# A two-helix minibinder against a RusA-like resolvase

The binder covered a long helix of the target, a RusA-like resolvase from Caudoviricetes, along with the β-strands beside it. That helix presented a face of alanines and leucine, with lysines and arginine around it. The binder was a 63-residue minibinder that met this surface with two helices.

Target sequence: MTGEEWSLWLHRTNILTNNDRKHFHDKGHKDAKAALKALGAAKARQIGRFERVRMDVEVSYPPRVYMDAANLQATMKVYVDGMTSLGGPRNPDVGFLKDDSDKFFSGPFIDWSGWPSGRESMFHFWIRLTPLDPWVKPPKPHYL

Starting binder sequence: MELTKKEEKLVASIISTLVMEKILNKGPNADKEEVKKDIKEEMEFIKELAKKVVKEEEEEEKK

Folding the sequences together gives this model.
Amino acid sequence: MTGEEWSLWLHRTNILTNNDRKHFHDKGHKDAKAALKALGAAKARQIGRFERVRMDVEVSYPPRVYMDAANLQATMKVYVDGMTSLGGPRNPDVGFLKDDSDKFFSGPFIDWSGWPSGRESMFHFWIRLTPLDPWVKPPKPHYL
Amino acid sequence: MELTKKEEKLVASIISTLVMEKILNKGPNADKEEVKKDIKEEMEFIKELAKKVVKEEEEEEKK
Repeated sequence: MTGEEWSLWLHRTNILTNNDRKHFHDKGHKDAKAALKALGAAKARQIGRFERVRMDVEVSYPPRVYMDAANLQATMKVYVDGMTSLGGPRNPDVGFLKDDSDKFFSGPFIDWSGWPSGRESMFHFWIRLTPLDPWVKPPKPHYL
Repeated sequence: MELTKKEEKLVASIISTLVMEKILNKGPNADKEEVKKDIKEEMEFIKELAKKVVKEEEEEEKK
């Protein structure tokens, strides 16, 4: 199975961060969450299905914006939720995975690209899906 | 398809973001009419998606 790669350009108004819990009830946050879910679902229609996949993400920030890549986990989680929940197992023609549980989905793993996005107010996410071998239950860890 | 005011705003937001993404990915070869055609072909899906997302939001607010 061949992997997939694509660009996702998001205006700063569509960015969710882990530190903005109070904003989740805001109109602006609700609009961003809705848009992210919709964008994820739209992308899922374009890509093939995977048995199991890893998602890696490289993020570039707008000029003169500095933040930790880990804070963008909230944005990517909503985007992936859109990719799976709006095209889940009941709609195989739309969904890209059976579900987003650990047996089928690894990630998203988000790293800084080291470079600005090059466009004011725009975040750039380079997203890569890598096919994984089917999940196999590992040996019991020594600490359990 | 009939859309509420809230659903129409969400559709407009999705379209704006998709248009921006298509233009940025195609670069100087982007043709606005081709982009509009691509979006028009997906319009019913986008409308259905907006309705589903708004419904999820309303259910979450009840909790």

All structures and outcomes here came from computation, not from measurement. Each candidate carried one or two swaps in the binder and was compared with the working design, the best up to that point.

## Helix 2 and the target's strand

The E60N candidate's predicted grip on the target was no tighter or looser than before. Binder Glu60 had formed a salt bridge with target Lys33, whereas asparagine made no steady contact. The ion pair seemed dispensable, as solvent-exposed ones often are, and the starting design stayed.

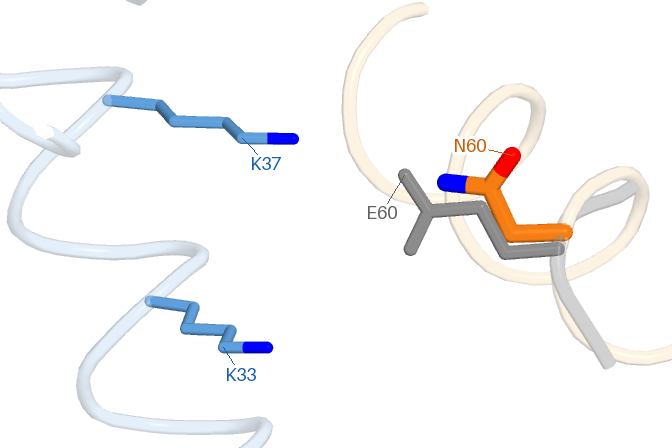
E60N near target Lys33 and Lys37, with the old side chain gray, the new one orange and target residues blue. Here and below, any dashes link polar atoms that lie close in one sampled model; the text follows the consensus of the predictions, so the two can differ.

As far as predicted binding went, D38E was neutral and was not kept. Neither acid made lasting contact with the target, and the loss of packing between binder Phe45 and target Ala41 had no evident cost.

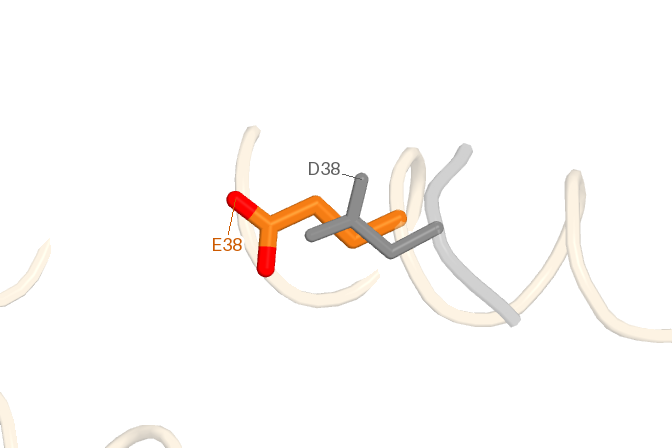
D38E, with no target residue close enough to draw.

The modelled interface with E21N was far better, and this became the working design. Binder Glu21 had only grazed target Ser7, Leu8 and Trp9. Asparagine hydrogen-bonded to the Trp9 backbone and packed against that residue. Binder Met20 also settled against Trp9, Asn25 bonded to target Ser7, and Leu10 reached target Ala35. A short, neutral amide probably suited the strand because it could both donate and accept hydrogen bonds without burying a charge.

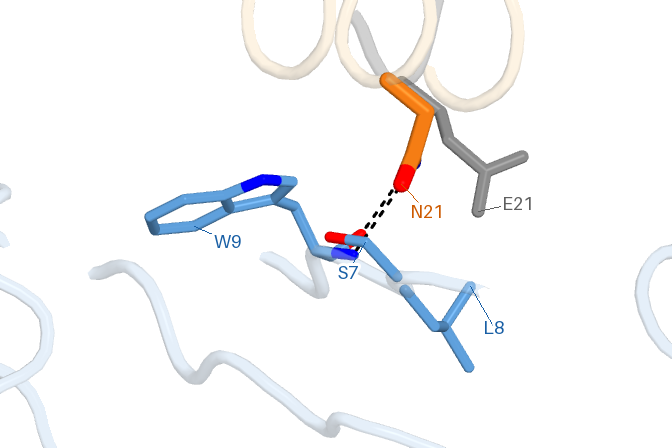
E21N beside target Ser7, Leu8 and Trp9.

## Along the target's long helix

Following E56Q/E61I, the target was expected to be bound about as well as by the working design, which stayed. Binder Gln56 replaced a salt bridge to target Lys37 with a hydrogen bond, while Ile61 gave up the bridge to target Lys30 and hardly reached it. Together, these two charges appeared to add little.

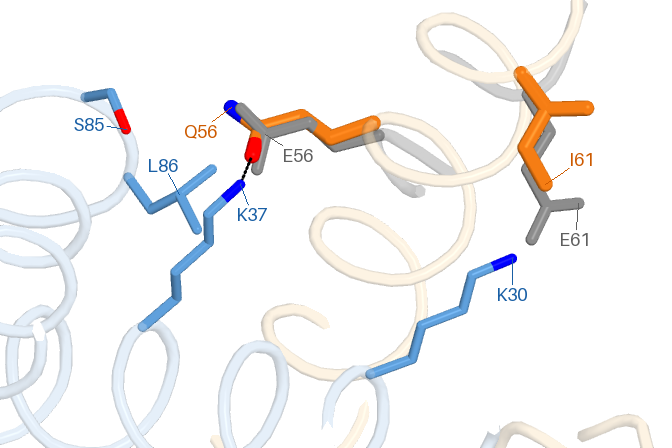
E56Q/E61I with target Lys30, Lys37, Ser85 and Leu86.

With F45Y, the modelled association improved, and the swap was carried forward. The binder's ring still lay against target Ala42 and Arg45, and its new hydroxyl allowed a hydrogen bond to the target Ala41 backbone. Binder Val53 also gained packing against target Leu86. Either addition might have helped in this setting.

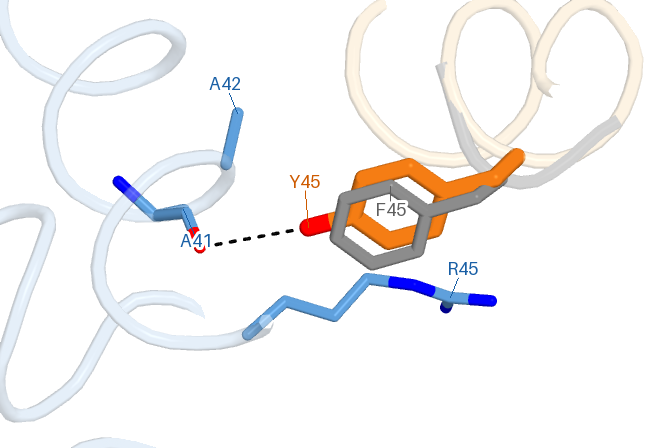
F45Y beside target Ala41, Ala42 and Arg45.

The E56P candidate's computed grip was about the same as before, so it was left behind. The salt bridge to target Lys37 vanished and the binder shifted, with its Leu10 moving from target Ala34 to Asp31. Proline usually disrupts helices, but may have been tolerated this near the end of the chain.

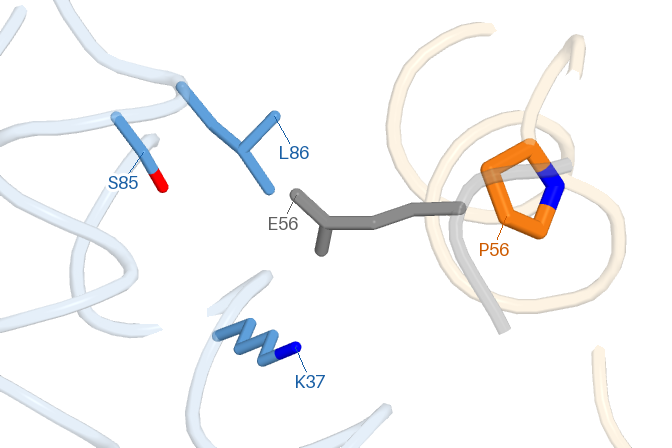
E56P near target Lys37, Ser85 and Leu86.

For predicted binding, L49Y was strongly detrimental and was dropped. Binder Leu49 had rested on target Ala38, Ala41 and Ala42. Tyrosine left Ala38, reached Arg45 and bonded to the Ala41 backbone, while binder Tyr45 lost its own bond there and its packing on Ala42. The larger ring probably fitted the shallow alanine surface poorly and crowded its neighbour.

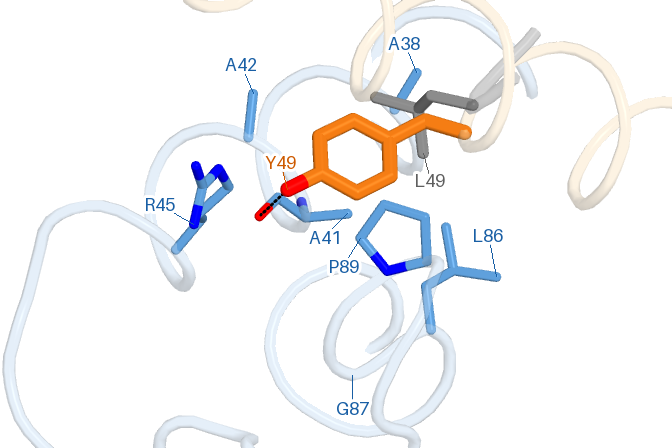
L49Y among target residues including Ala38, Ala41, Ala42 and Arg45.

## Helix 1 and the central face

The predicted interface with N25S was far worse, and asparagine stayed. Binder Asn25 had hydrogen-bonded to target Ser7 and Trp9, whereas serine bonded only to the Ser7 backbone. The binder shifted, losing the salt bridge from its Lys9 to target Asp31 and the packing of its Ile14 on target Ala38. Serine may have been too short to reach the strand without repositioning the helix.

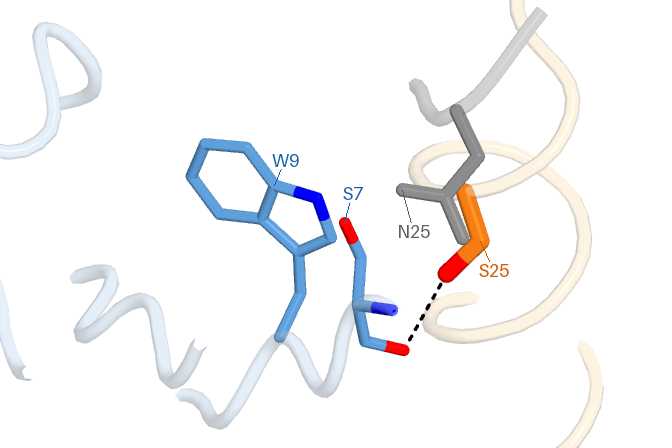
N25S beside target Ser7 and Trp9.

Following L18I/L49F, the target was predicted to be bound far less well, and both swaps were discarded. Binder Ile18 packed against target Leu39 as leucine had. Phe49 traded target Ala42 for Lys37, while binder Tyr45 lost its contacts with target Ala41 and Ala42, and Val53 lost target Ala38. The resemblance to L49Y suggested trouble with an aromatic ring, although this pair alone could not establish it.

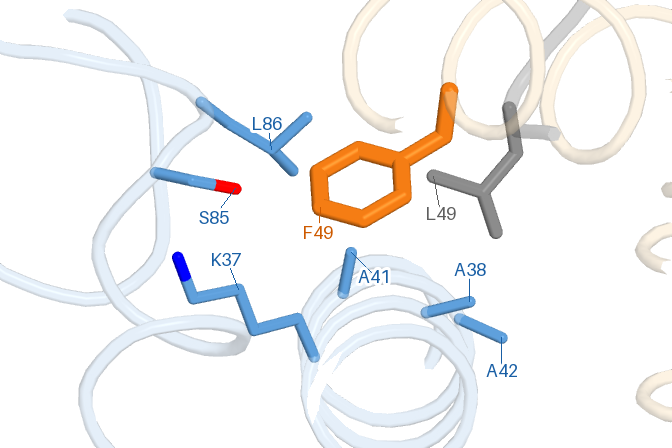
L49F among target residues including Lys37, Ala38, Ala41 and Ala42.

With S13I/E57Q, the computed association held steady, and the pair was not adopted. Binder Ser13 had brushed target Ala35, and isoleucine added only glancing contact with target Asn14 and Asp31. Gln57 hydrogen-bonded to the backbone of target Lys30, a residue the glutamate had scarcely met. Binder Val53 meanwhile lost its packing on target Leu86.

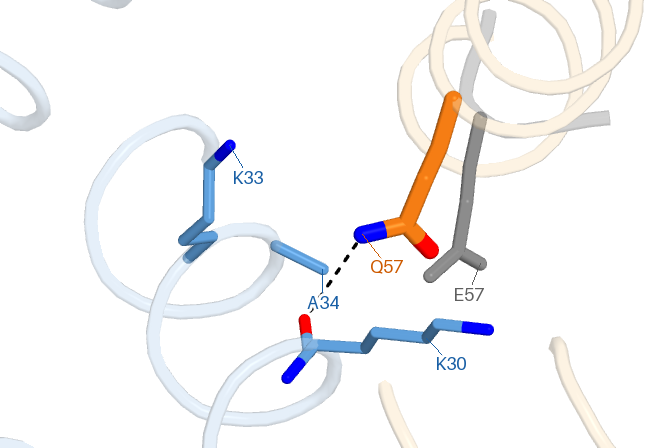
E57Q near target Lys30, Lys33 and Ala34.

The I14V/E57Q candidate's predicted grip was tighter, and it became the working design. Binder Gln57 again bonded to the target Lys30 backbone. Val14 only skimmed target Ala35, Ala38 and Leu39, where isoleucine had packed on Ala38. Binder Leu49 also lost Ala38, and Tyr45 lost its hydrogen bond and its packing on target Ala42. These contacts did not readily explain the gain, and neither swap was tested alone.

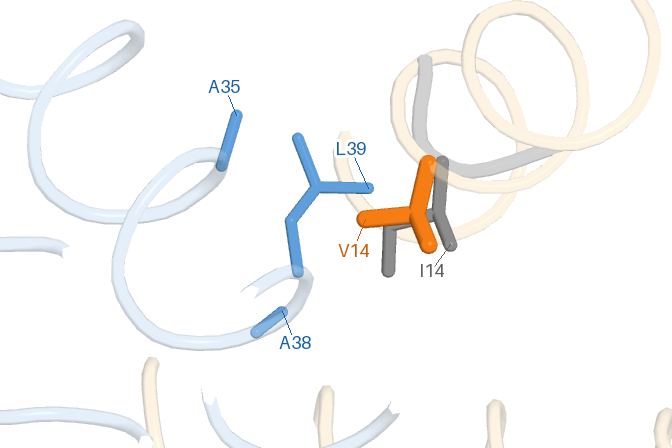
I14V facing target Ala35, Ala38 and Leu39.

## The rim, the strand and the helix face

As far as modelled binding went, K52R was neutral and was not retained. Binder Lys52 had lightly touched target Leu86, while arginine lay near the like charge of target Arg90. Water may have screened the repulsion.

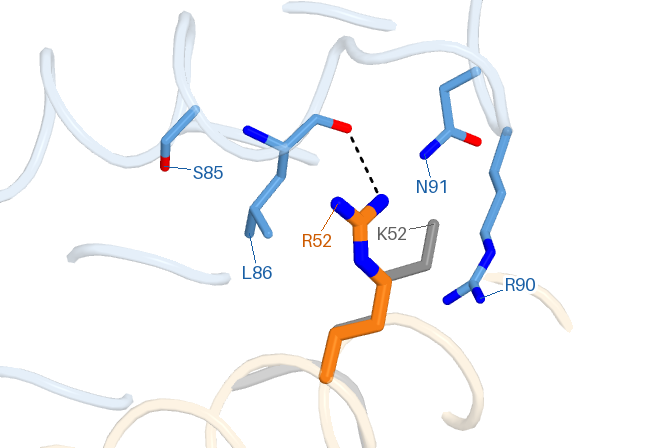
K52R near target Ser85, Leu86, Arg90 and Asn91.

The computed interface with N25Q was about equal to that of the working design, which stood. Binder Gln25 kept the bond to the target Ser7 backbone and packed against that residue, but lost asparagine's other bonds to Ser7 and Trp9. Since serine had also bonded to that backbone yet fared badly, an amide's greater reach and bulk seemed more important than the full set of bonds.

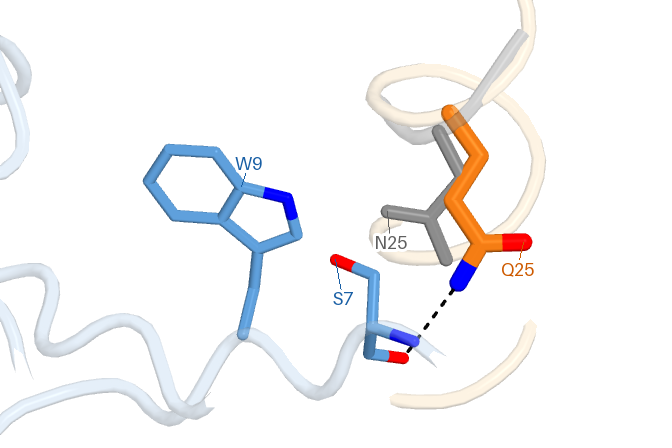
N25Q beside target Ser7 and Trp9.

Following L18I alone, the target was expected to be bound about as well as before, and leucine remained. Both side chains packed against target Leu39. This pointed to L49F as the likely cause of the earlier pair's decline, though the working design had since changed.

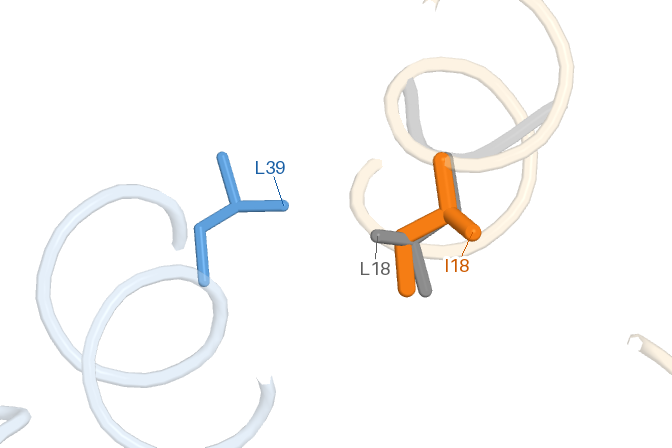
L18I against target Leu39.

With N21W, the predicted association deteriorated sharply, and the swap was rejected. Binder Trp21 packed against target Ser7 and Trp9, but bonded to the backbone of Ser7 instead of Trp9. Binder Asn25 lost its bonds to Ser7. The bulky indole apparently disrupted the way the two asparagines held the strand, and a new salt bridge from binder Glu60 to target Lys37 did not compensate.

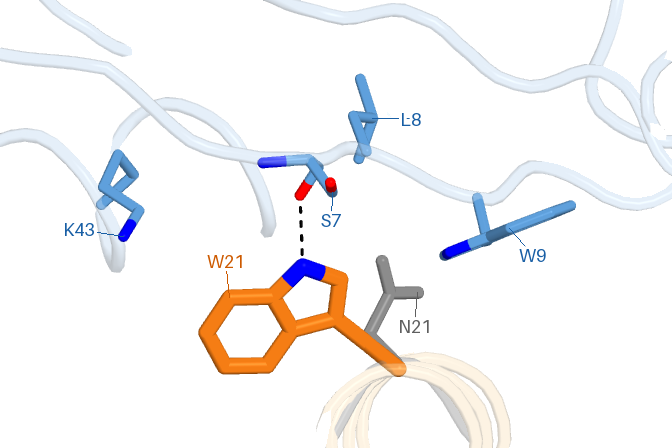
N21W with target Ser7, Leu8, Trp9 and Lys43.

The Y45K candidate's modelled grip was essentially unchanged, and tyrosine stayed. By then binder Tyr45 packed only against target Arg45, which lysine merely grazed. With its hydrogen bond already gone, the ring seemed to be contributing little.

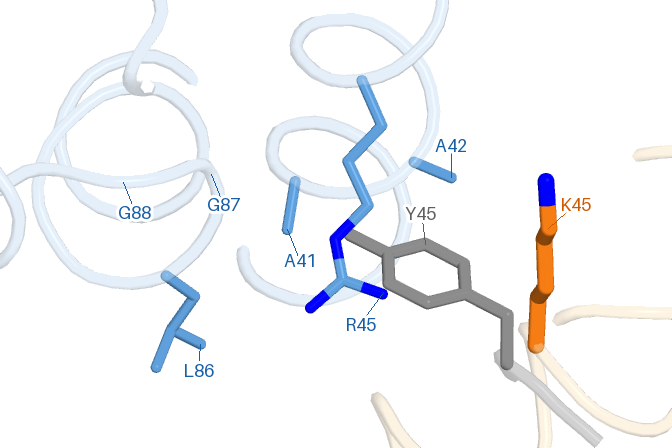
Y45K near target residues including Ala41, Ala42 and Arg45.

## The whole interface

The best design was I14V/E21N/F45Y/E57Q. It was predicted to bind far better than the starting binder, with a confidently modelled interface.

Final binder sequence: MELTKKEEKLVASVISTLVMNKILNKGPNADKEEVKKDIKEEMEYIKELAKKVVKEQEEEEKK

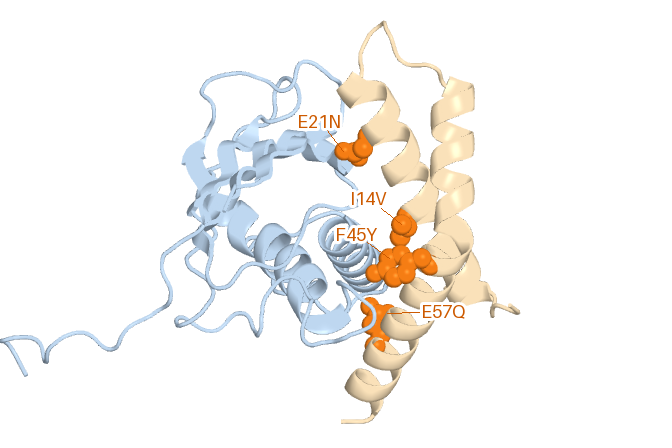
The final complex, with the target pale blue, the binder pale orange and the changed side chains as orange spheres.

The predictions favored neutral amides facing the target's strand at Ser7 and Trp9: asparagine at binder position 21, and asparagine or glutamine at 25. Glutamate or tryptophan at 21 and serine at 25 did much worse. Binder Met20 and Leu24 supplied packing around target Trp9, although neither was varied.

On the target's helix, the models favored moderately sized aliphatic side chains, with leucine at binder position 49 over the alanines and leucine or isoleucine at 18 against target Leu39. Aromatic rings at 49 looked best avoided. Val14 and Gln57 were favored as a pair, while tyrosine at 45 helped when introduced but later proved replaceable. The salt bridges from binder positions 56, 60 and 61 to the target's lysines had little predicted effect, making them a lower priority than bonding to the strand and fitting the alanine face.